Interviewer: How does a binder cover a helical surface where greasy leucine and valine side chains lie among charged glutamates and arginines? That is the problem posed by this LexA repressor DNA-binding domain-containing protein from Streptomyces.

The target sequence is: MSRRATGLSLRQEAVLSVVGEWIAEHGEGPSIRWIGARVGLSSTSSVAYQLGRLEELGLISRTGRRWQTCRFHP

The starting minibinder, 81 residues long, is: SMSFEELARRAEELVQRAKRALREGRLEEADSILSEVARTIMAMGRAARTKRDVKIYLKYSELFVDLYVELEKLEAEAAAQ

The predicted pose of the binder on its target:
């Protein structure tokens, strides 16, 4: 019934994971090109779309250069 | 709710099952298992408290992405036949 945390497509989950990895290691957001290369998406428009959807859902925040993700906070 | 240790144990089990499904060409099963992996690592990230927890979380996050990429390759190959 509910699709809260489990409503993401597998592709969206992969993008979220890659963003979280980069933030944990570097403290800032990865480039769109890097995300695409990591998850196999060649179109920067596709990556930007997925990031926008994740931000709309509150799973990432892209304020300035310091991105945040829900995966590391209680 | 599950502890970080319990989540890590579940993630390991799911990863091994996903690897087996991929090796054996059971792509719909692998897709389903990887969806569970994604949910499990999301919970792990939220439960992580120490630097050691974060390292373990990152290990499984990287494994998930690697397996997702492998699944996508295999699905593309199957579609091309």
């Amino acid at each position: 019934m509910s699709r809260r945390a489990t409503g993401l497509s597998l592709r969206q989950e992969a993008v979220l994971s890659v963003v979280g990895e980069w933030i944990a290691e570097h403290g800032e957001g990865p480039s769109i090109r890097w995300i695409g290369a990591r998850v196999g998406l060649s179109s920067t428009s596709s990556v930007a779309y997925q990031l926008g959807r994740l931000e709309e859902l509150g799973l990432i925040s892209r304020t300035g250069r310091r991105w945040q993700t829900c995966r590391f906070h209680p | 709710s599950m502890s970080f240790e319990e989540l890590a144990r579940r993630a390991e089990e799911l990863v091994q099952r996903a690897k087996r499904a991929l090796r054996e060409g059971r792509l719909e099963e692998a897709d389903s298992i990887l969806s569970e992996v994604a949910r499990t690592i999301m919970a792990m990230g939220r439960a992580a408290r120490t630097k050691r927890d974060v390292k373990i979380y990152l290990k499984y996050s990287e494994l998930f992405v690697d397996l997702y990429v492998e699944l996508e390759k295999l699905e593309a190959e199957a579609a091309a036949q």

Designer: It meets that surface with its second and third helices. All structures and binding outcomes here are computed, and none is measured. Each candidate makes one edit to the parent sequence, meaning the best binder so far.

Interviewer: Take glutamate in place of Asp66, which forms a salt bridge from helix 3 to target Arg38. Could that weaken the interaction?

Designer: Yes, it is predicted to, so Asp66 stays. No reliable bound arrangement emerges. The charge is unchanged, which suggests that the extra methylene spoils the bridge's geometry.

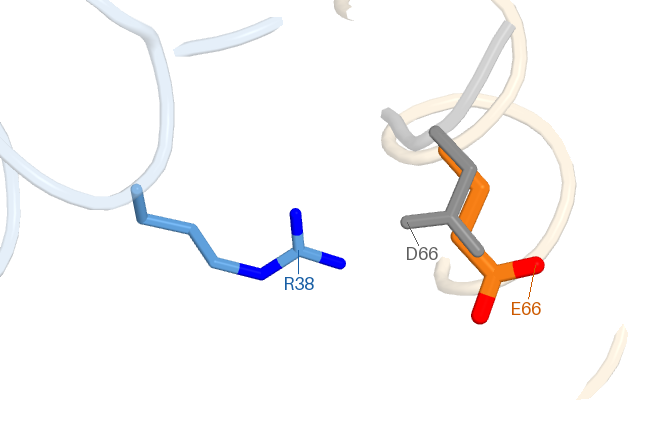
Glutamate (orange) in place of binder Asp66 (gray), with target Arg38 (blue). Dashes in these pictures mark polar contacts in a single prediction; the discussion ignores those that don't recur across predictions.

Interviewer: Met42, on helix 2, rests against target Leu16. Is complex formation favoured or disfavoured by tryptophan in its place?

Designer: Favoured, in the prediction, and the edit is kept. The indole lies against target Ser2, Arg4 and Ala5, so its broad face may bury more surface.

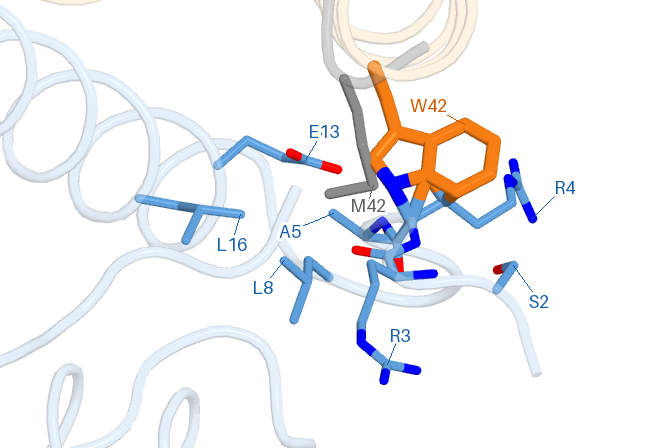
Tryptophan in place of Met42, with target Ser2 through Ala5, Leu8, Glu13 and Leu16.

Interviewer: Glu62, on helix 3, has a backbone hydrogen bond with target Glu21. What does lysine in its place do to the complex?

Designer: It is predicted to strengthen it, and joins the parent sequence. Lysine keeps that bond, adds another backbone hydrogen bond with target Arg38, and forms salt bridges with target Glu21 and Glu25. Repulsion probably becomes attraction.

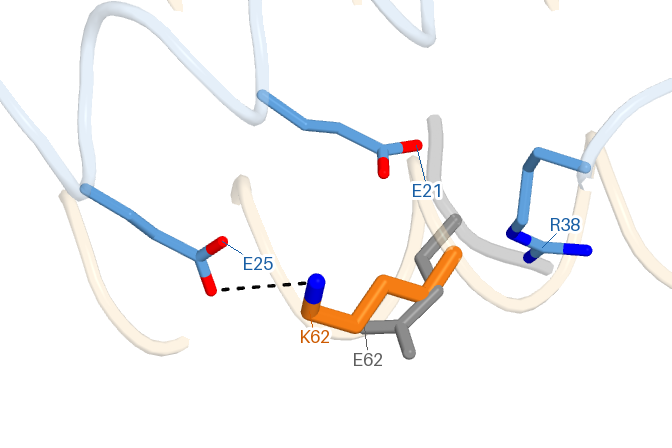
Lysine in place of Glu62, with target Glu21, Glu25 and Arg38.

Interviewer: I'm considering ordering lysine in place of Leu58, which lies a turn away against those same glutamates. Better or worse?

Designer: Worse; predicted binding drops, and leucine stays. Lys58 pairs with target Glu25, but binder Lys62 loses that bridge, and binder Ser61 moves its hydrogen bond from target Glu21 to the Ser17 backbone. The lysines seem to compete for one partner.

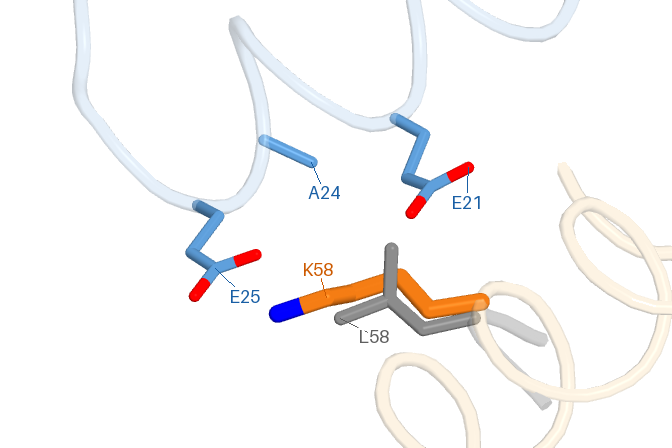
Lysine in place of Leu58, with target Glu21, Ala24 and Glu25.

Interviewer: Val65, on helix 3, nestles against target Val18 and Arg38. Is a candidate with tyrosine in its place predicted to bind more strongly?

Designer: No, far more weakly, and it is dropped. It finds no convincing placement, probably because the ring overfills a space suited to valine.

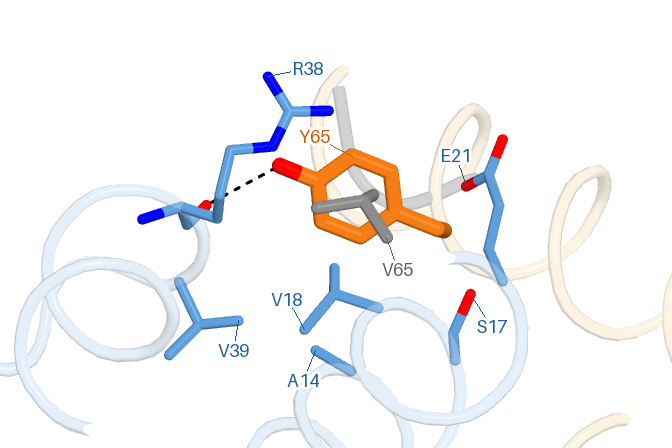
Tyrosine in place of Val65, with target Ala14, Val18, Arg38 and Val39.

Interviewer: Leu71, on helix 3, only grazes target Leu10. How does isoleucine in its place rank against the parent sequence?

Designer: The parent is predicted to bind more strongly, and stands. Isoleucine makes no lasting contact. Despite some new packing elsewhere, the salt bridges from binder Lys62 to target Glu21 and binder Glu72 to target Arg11 disappear. Branching near the backbone may nudge the helix.

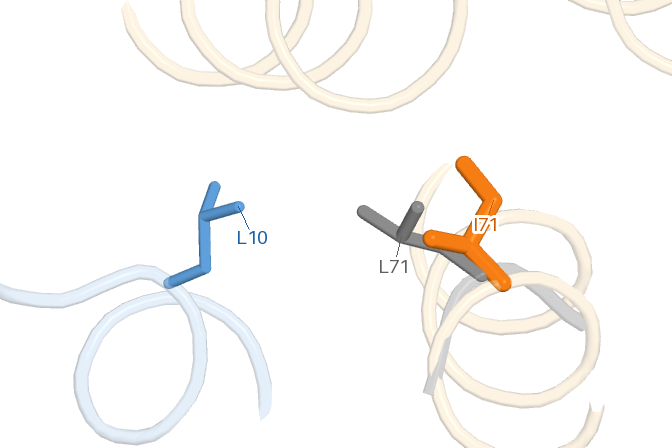
Isoleucine in place of Leu71, with target Leu10.

Interviewer: Ala38, on helix 2, sits against target Glu13. Could histidine in its place weaken the interaction?

Designer: Yes, a large loss is predicted, so alanine stays. The complex has no dependable arrangement, perhaps because the helices approach too closely here to admit a ring.

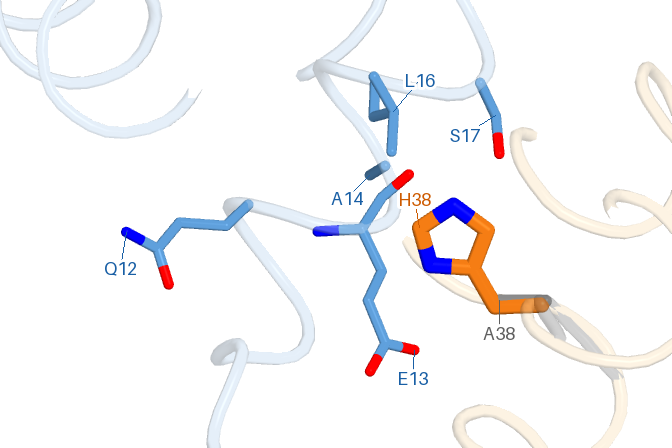
Histidine in place of Ala38, overlaid on the parent's pose, with target Gln12, Glu13, Leu16 and Ser17.

Interviewer: Back to the valine against target Val18 and Arg38. Does glutamine in place of Val65 favour or disfavour the complex?

Designer: It strongly disfavours it in the modelling, and valine remains. Again no clear binding position emerges. Glutamine and tyrosine are both longer and more polar than valine, so this spot seems to need compact hydrocarbon.

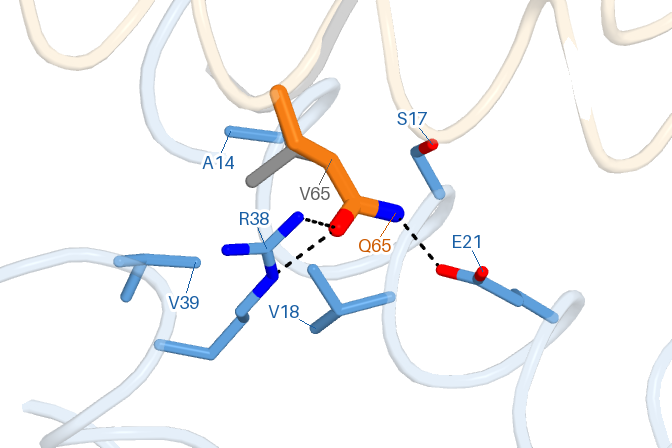
Glutamine in place of Val65, with target Ala14, Val18, Arg38 and Val39.

Interviewer: In the current parent's model, Trp42 lies against target Leu8, Glu13 and Leu16. What does arginine in its place do to the strength of the complex?

Designer: It is predicted to strengthen it greatly, and is carried forward. Arginine keeps the Leu16 contact and forms a salt bridge with Glu13. Its hydrocarbon stem and charged tip likely satisfy both neighbours, as neither methionine nor tryptophan can.

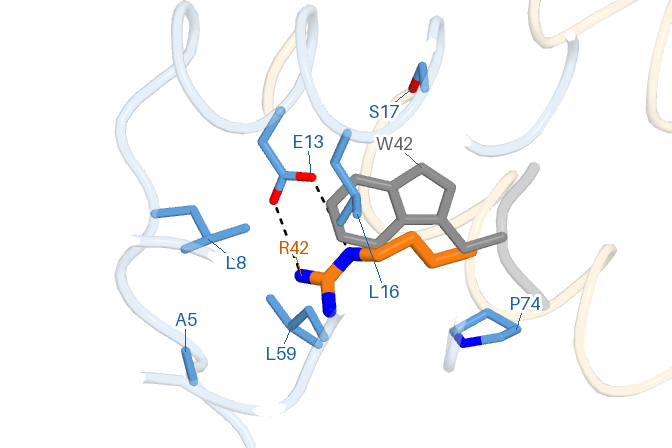
Arginine in place of Trp42, with target Leu8, Glu13, Leu16 and Pro74.

Interviewer: Tyr68, on helix 3, covers target Leu10, Arg11, Ala14 and Val39. If I order tryptophan in its place, should I expect better or worse binding?

Designer: Expect worse; tyrosine stays. Tryptophan touches the same residues, so the contacts alone don't explain the drop.

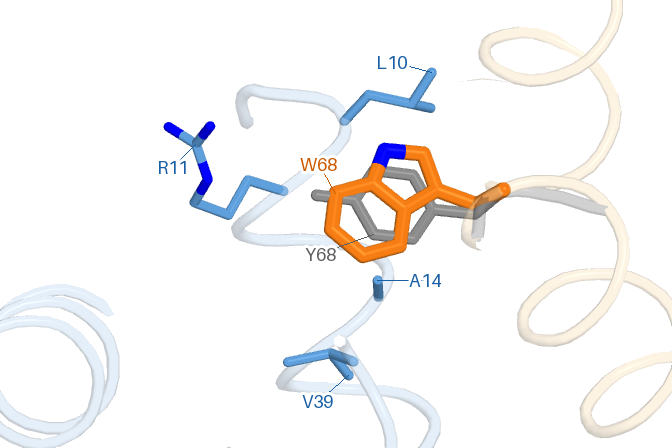
Tryptophan in place of Tyr68, with target Leu10, Arg11, Ala14 and Val39.

Interviewer: Asp31, on helix 2, just brushes target Leu10. Is binding predicted to be stronger with tyrosine in its place?

Designer: No, it appears comparable, and the parent sequence is unchanged. Tyrosine leans on Leu10 and hydrogen bonds to its backbone, but added contacts at the rim may only repay the cost of displacing water.

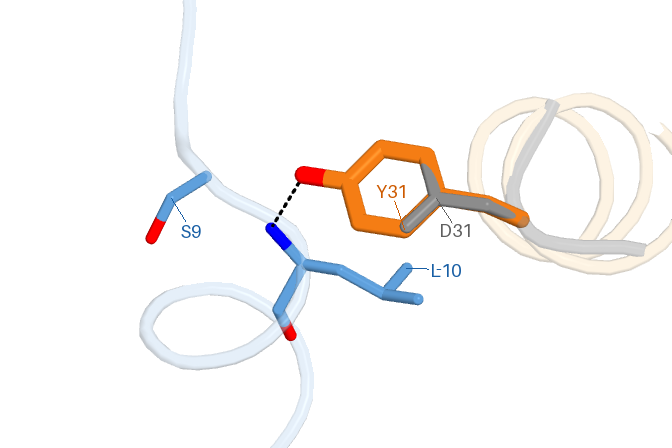
Tyrosine in place of Asp31, with target Ser9 and Leu10.

Interviewer: Gly45, on helix 2, hardly reaches target Pro74. Which binds more strongly, the parent or a candidate with lysine in its place?

Designer: The candidate, as computed, and it becomes the parent sequence. Lysine lies along target Phe72 and Pro74, and binder Arg42 now meets Pro74 too. With no new salt bridge, the gain plausibly comes from packing, and perhaps from a steadier helix without glycine.

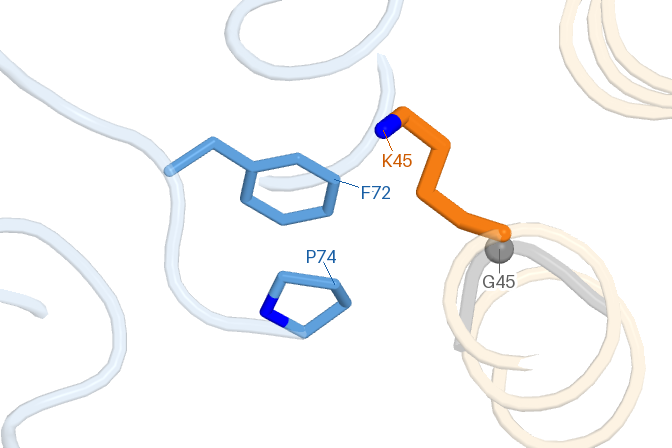
Lysine in place of Gly45, with target Phe72 and Pro74.

Interviewer: Phe64, on helix 3, spans target Leu10, Glu13, Ala14 and Ser17. Could isoleucine in its place weaken the interaction?

Designer: Yes, severely, by prediction, so phenylalanine is retained. The candidate has no trustworthy docked position. Isoleucine is hydrophobic too, but probably cannot cover successive turns of the target helix as the flat ring does.

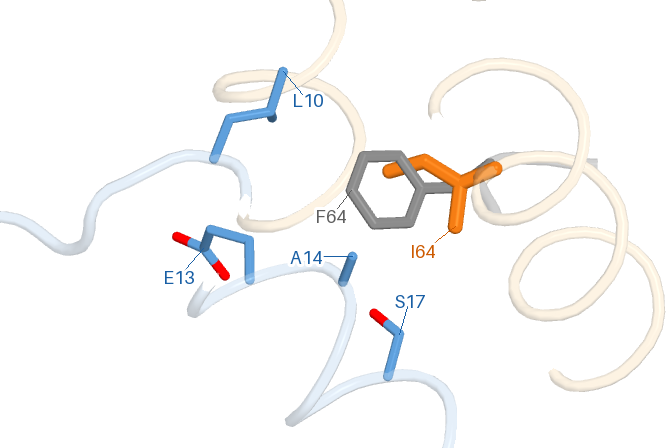
Isoleucine in place of Phe64, overlaid on the parent's pose, with target Leu10, Glu13, Ala14 and Ser17.

Interviewer: Tyr57, on helix 3, skims target Gly20, Glu21, Ala24 and Phe72. Is the complex favoured or disfavoured by arginine in its place?

Designer: Heavily disfavoured in the prediction; tyrosine stays. Arginine finds no stable partner. Some contacts form elsewhere, but binder Arg42 and Arg46 lose their packing with target Pro74, and binder Leu58 with target Glu25. The ring may brace the interface despite its light touch.

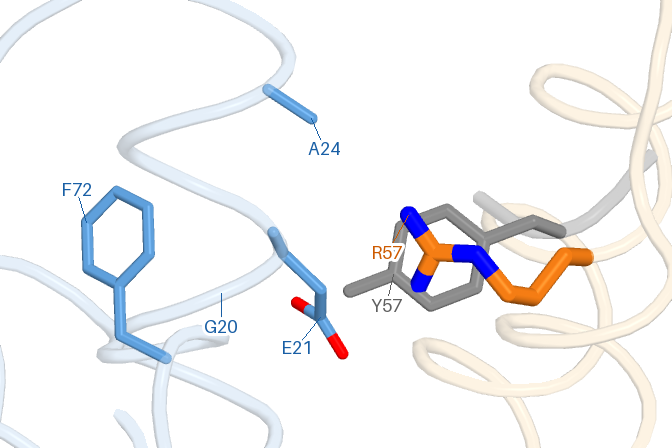
Arginine in place of Tyr57, with target Gly20, Glu21, Ala24 and Phe72.

Interviewer: Return to the alanine against target Glu13. What does tyrosine in place of Ala38 do to the complex?

Designer: It greatly weakens the modelled complex and is set aside. Tyrosine still touches Glu13, but the binder shifts, losing its Arg42 salt bridge and contacts with target Pro74 and Glu25. As with histidine, bulk is the likely cause.

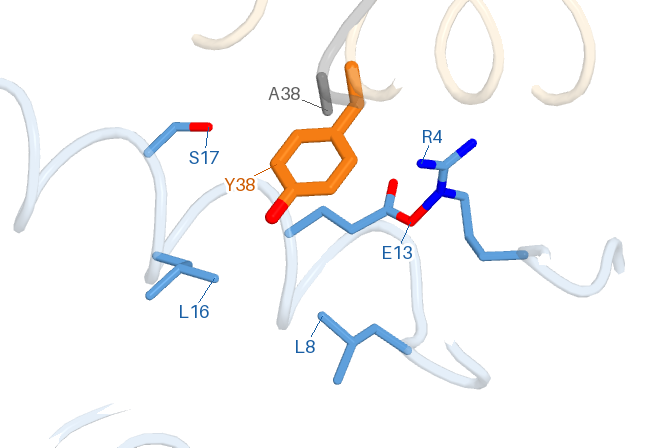
Tyrosine in place of Ala38, with target Arg4, Leu8, Glu13, Leu16 and Ser17.

Interviewer: Val69, on helix 3, meets target Val39. Would ordering phenylalanine in its place get me better or worse binding?

Designer: Worse, the prediction says, so valine stays. The ring reaches target Arg38 as well as Val39, but binder Lys62 loses its backbone hydrogen bond with Arg38. The added bulk may disturb that neighbourhood.

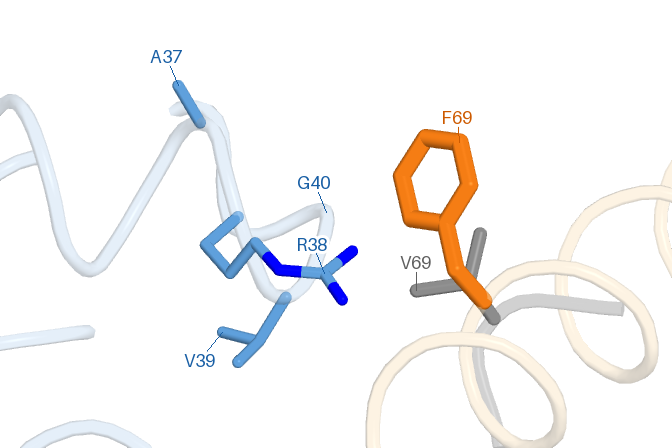
Phenylalanine in place of Val69, with target Ala37, Arg38, Val39 and Gly40.

Interviewer: Which design comes out best overall?

Designer: The one with arginine in place of Met42, lysine in place of Gly45 and lysine in place of Glu62. It is predicted to bind far better than the start, with a confidently modelled interface.

Its sequence is: SMSFEELARRAEELVQRAKRALREGRLEEADSILSEVARTIRAMKRAARTKRDVKIYLKYSKLFVDLYVELEKLEAEAAAQ

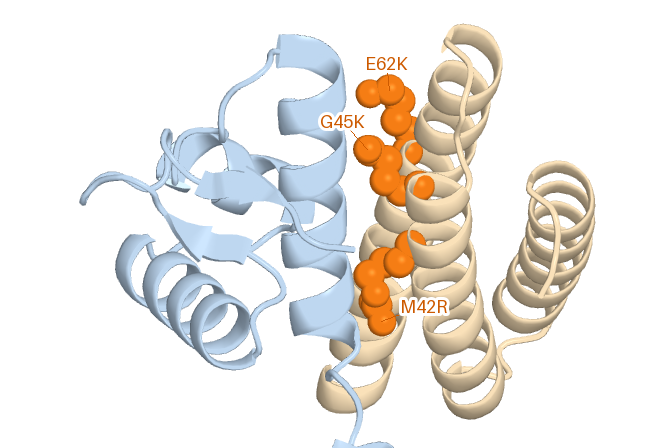
The whole final complex, with the target pale blue, the binder pale orange and the side chains that differ from the start as orange spheres.

Interviewer: So what does this target want from a binder?

Designer: The predictions favour a closely fitted hydrophobic centre. On the binder, that means aromatic Phe64 and Tyr68 over target Leu10 and Ala14, Leu34 alongside, compact valines at 65 and 69, and little Ala38 where the helices come close.

Around it, they favour complementary charges: binder Arg42 for target Glu13, Lys62 for target Glu21 and Glu25, and the short Asp66 for target Arg38. The long side chains of binder Lys45 and Arg46 extend the packing to target Pro74.

They argue against enlarging the snug positions, removing the rings at 57 or 64, or adding a lysine at 58 to compete for an acid that is already paired. Even conservative swaps at 66 and 71 cost predicted binding, so weigh each edit by the contacts it disturbs as well as those it makes.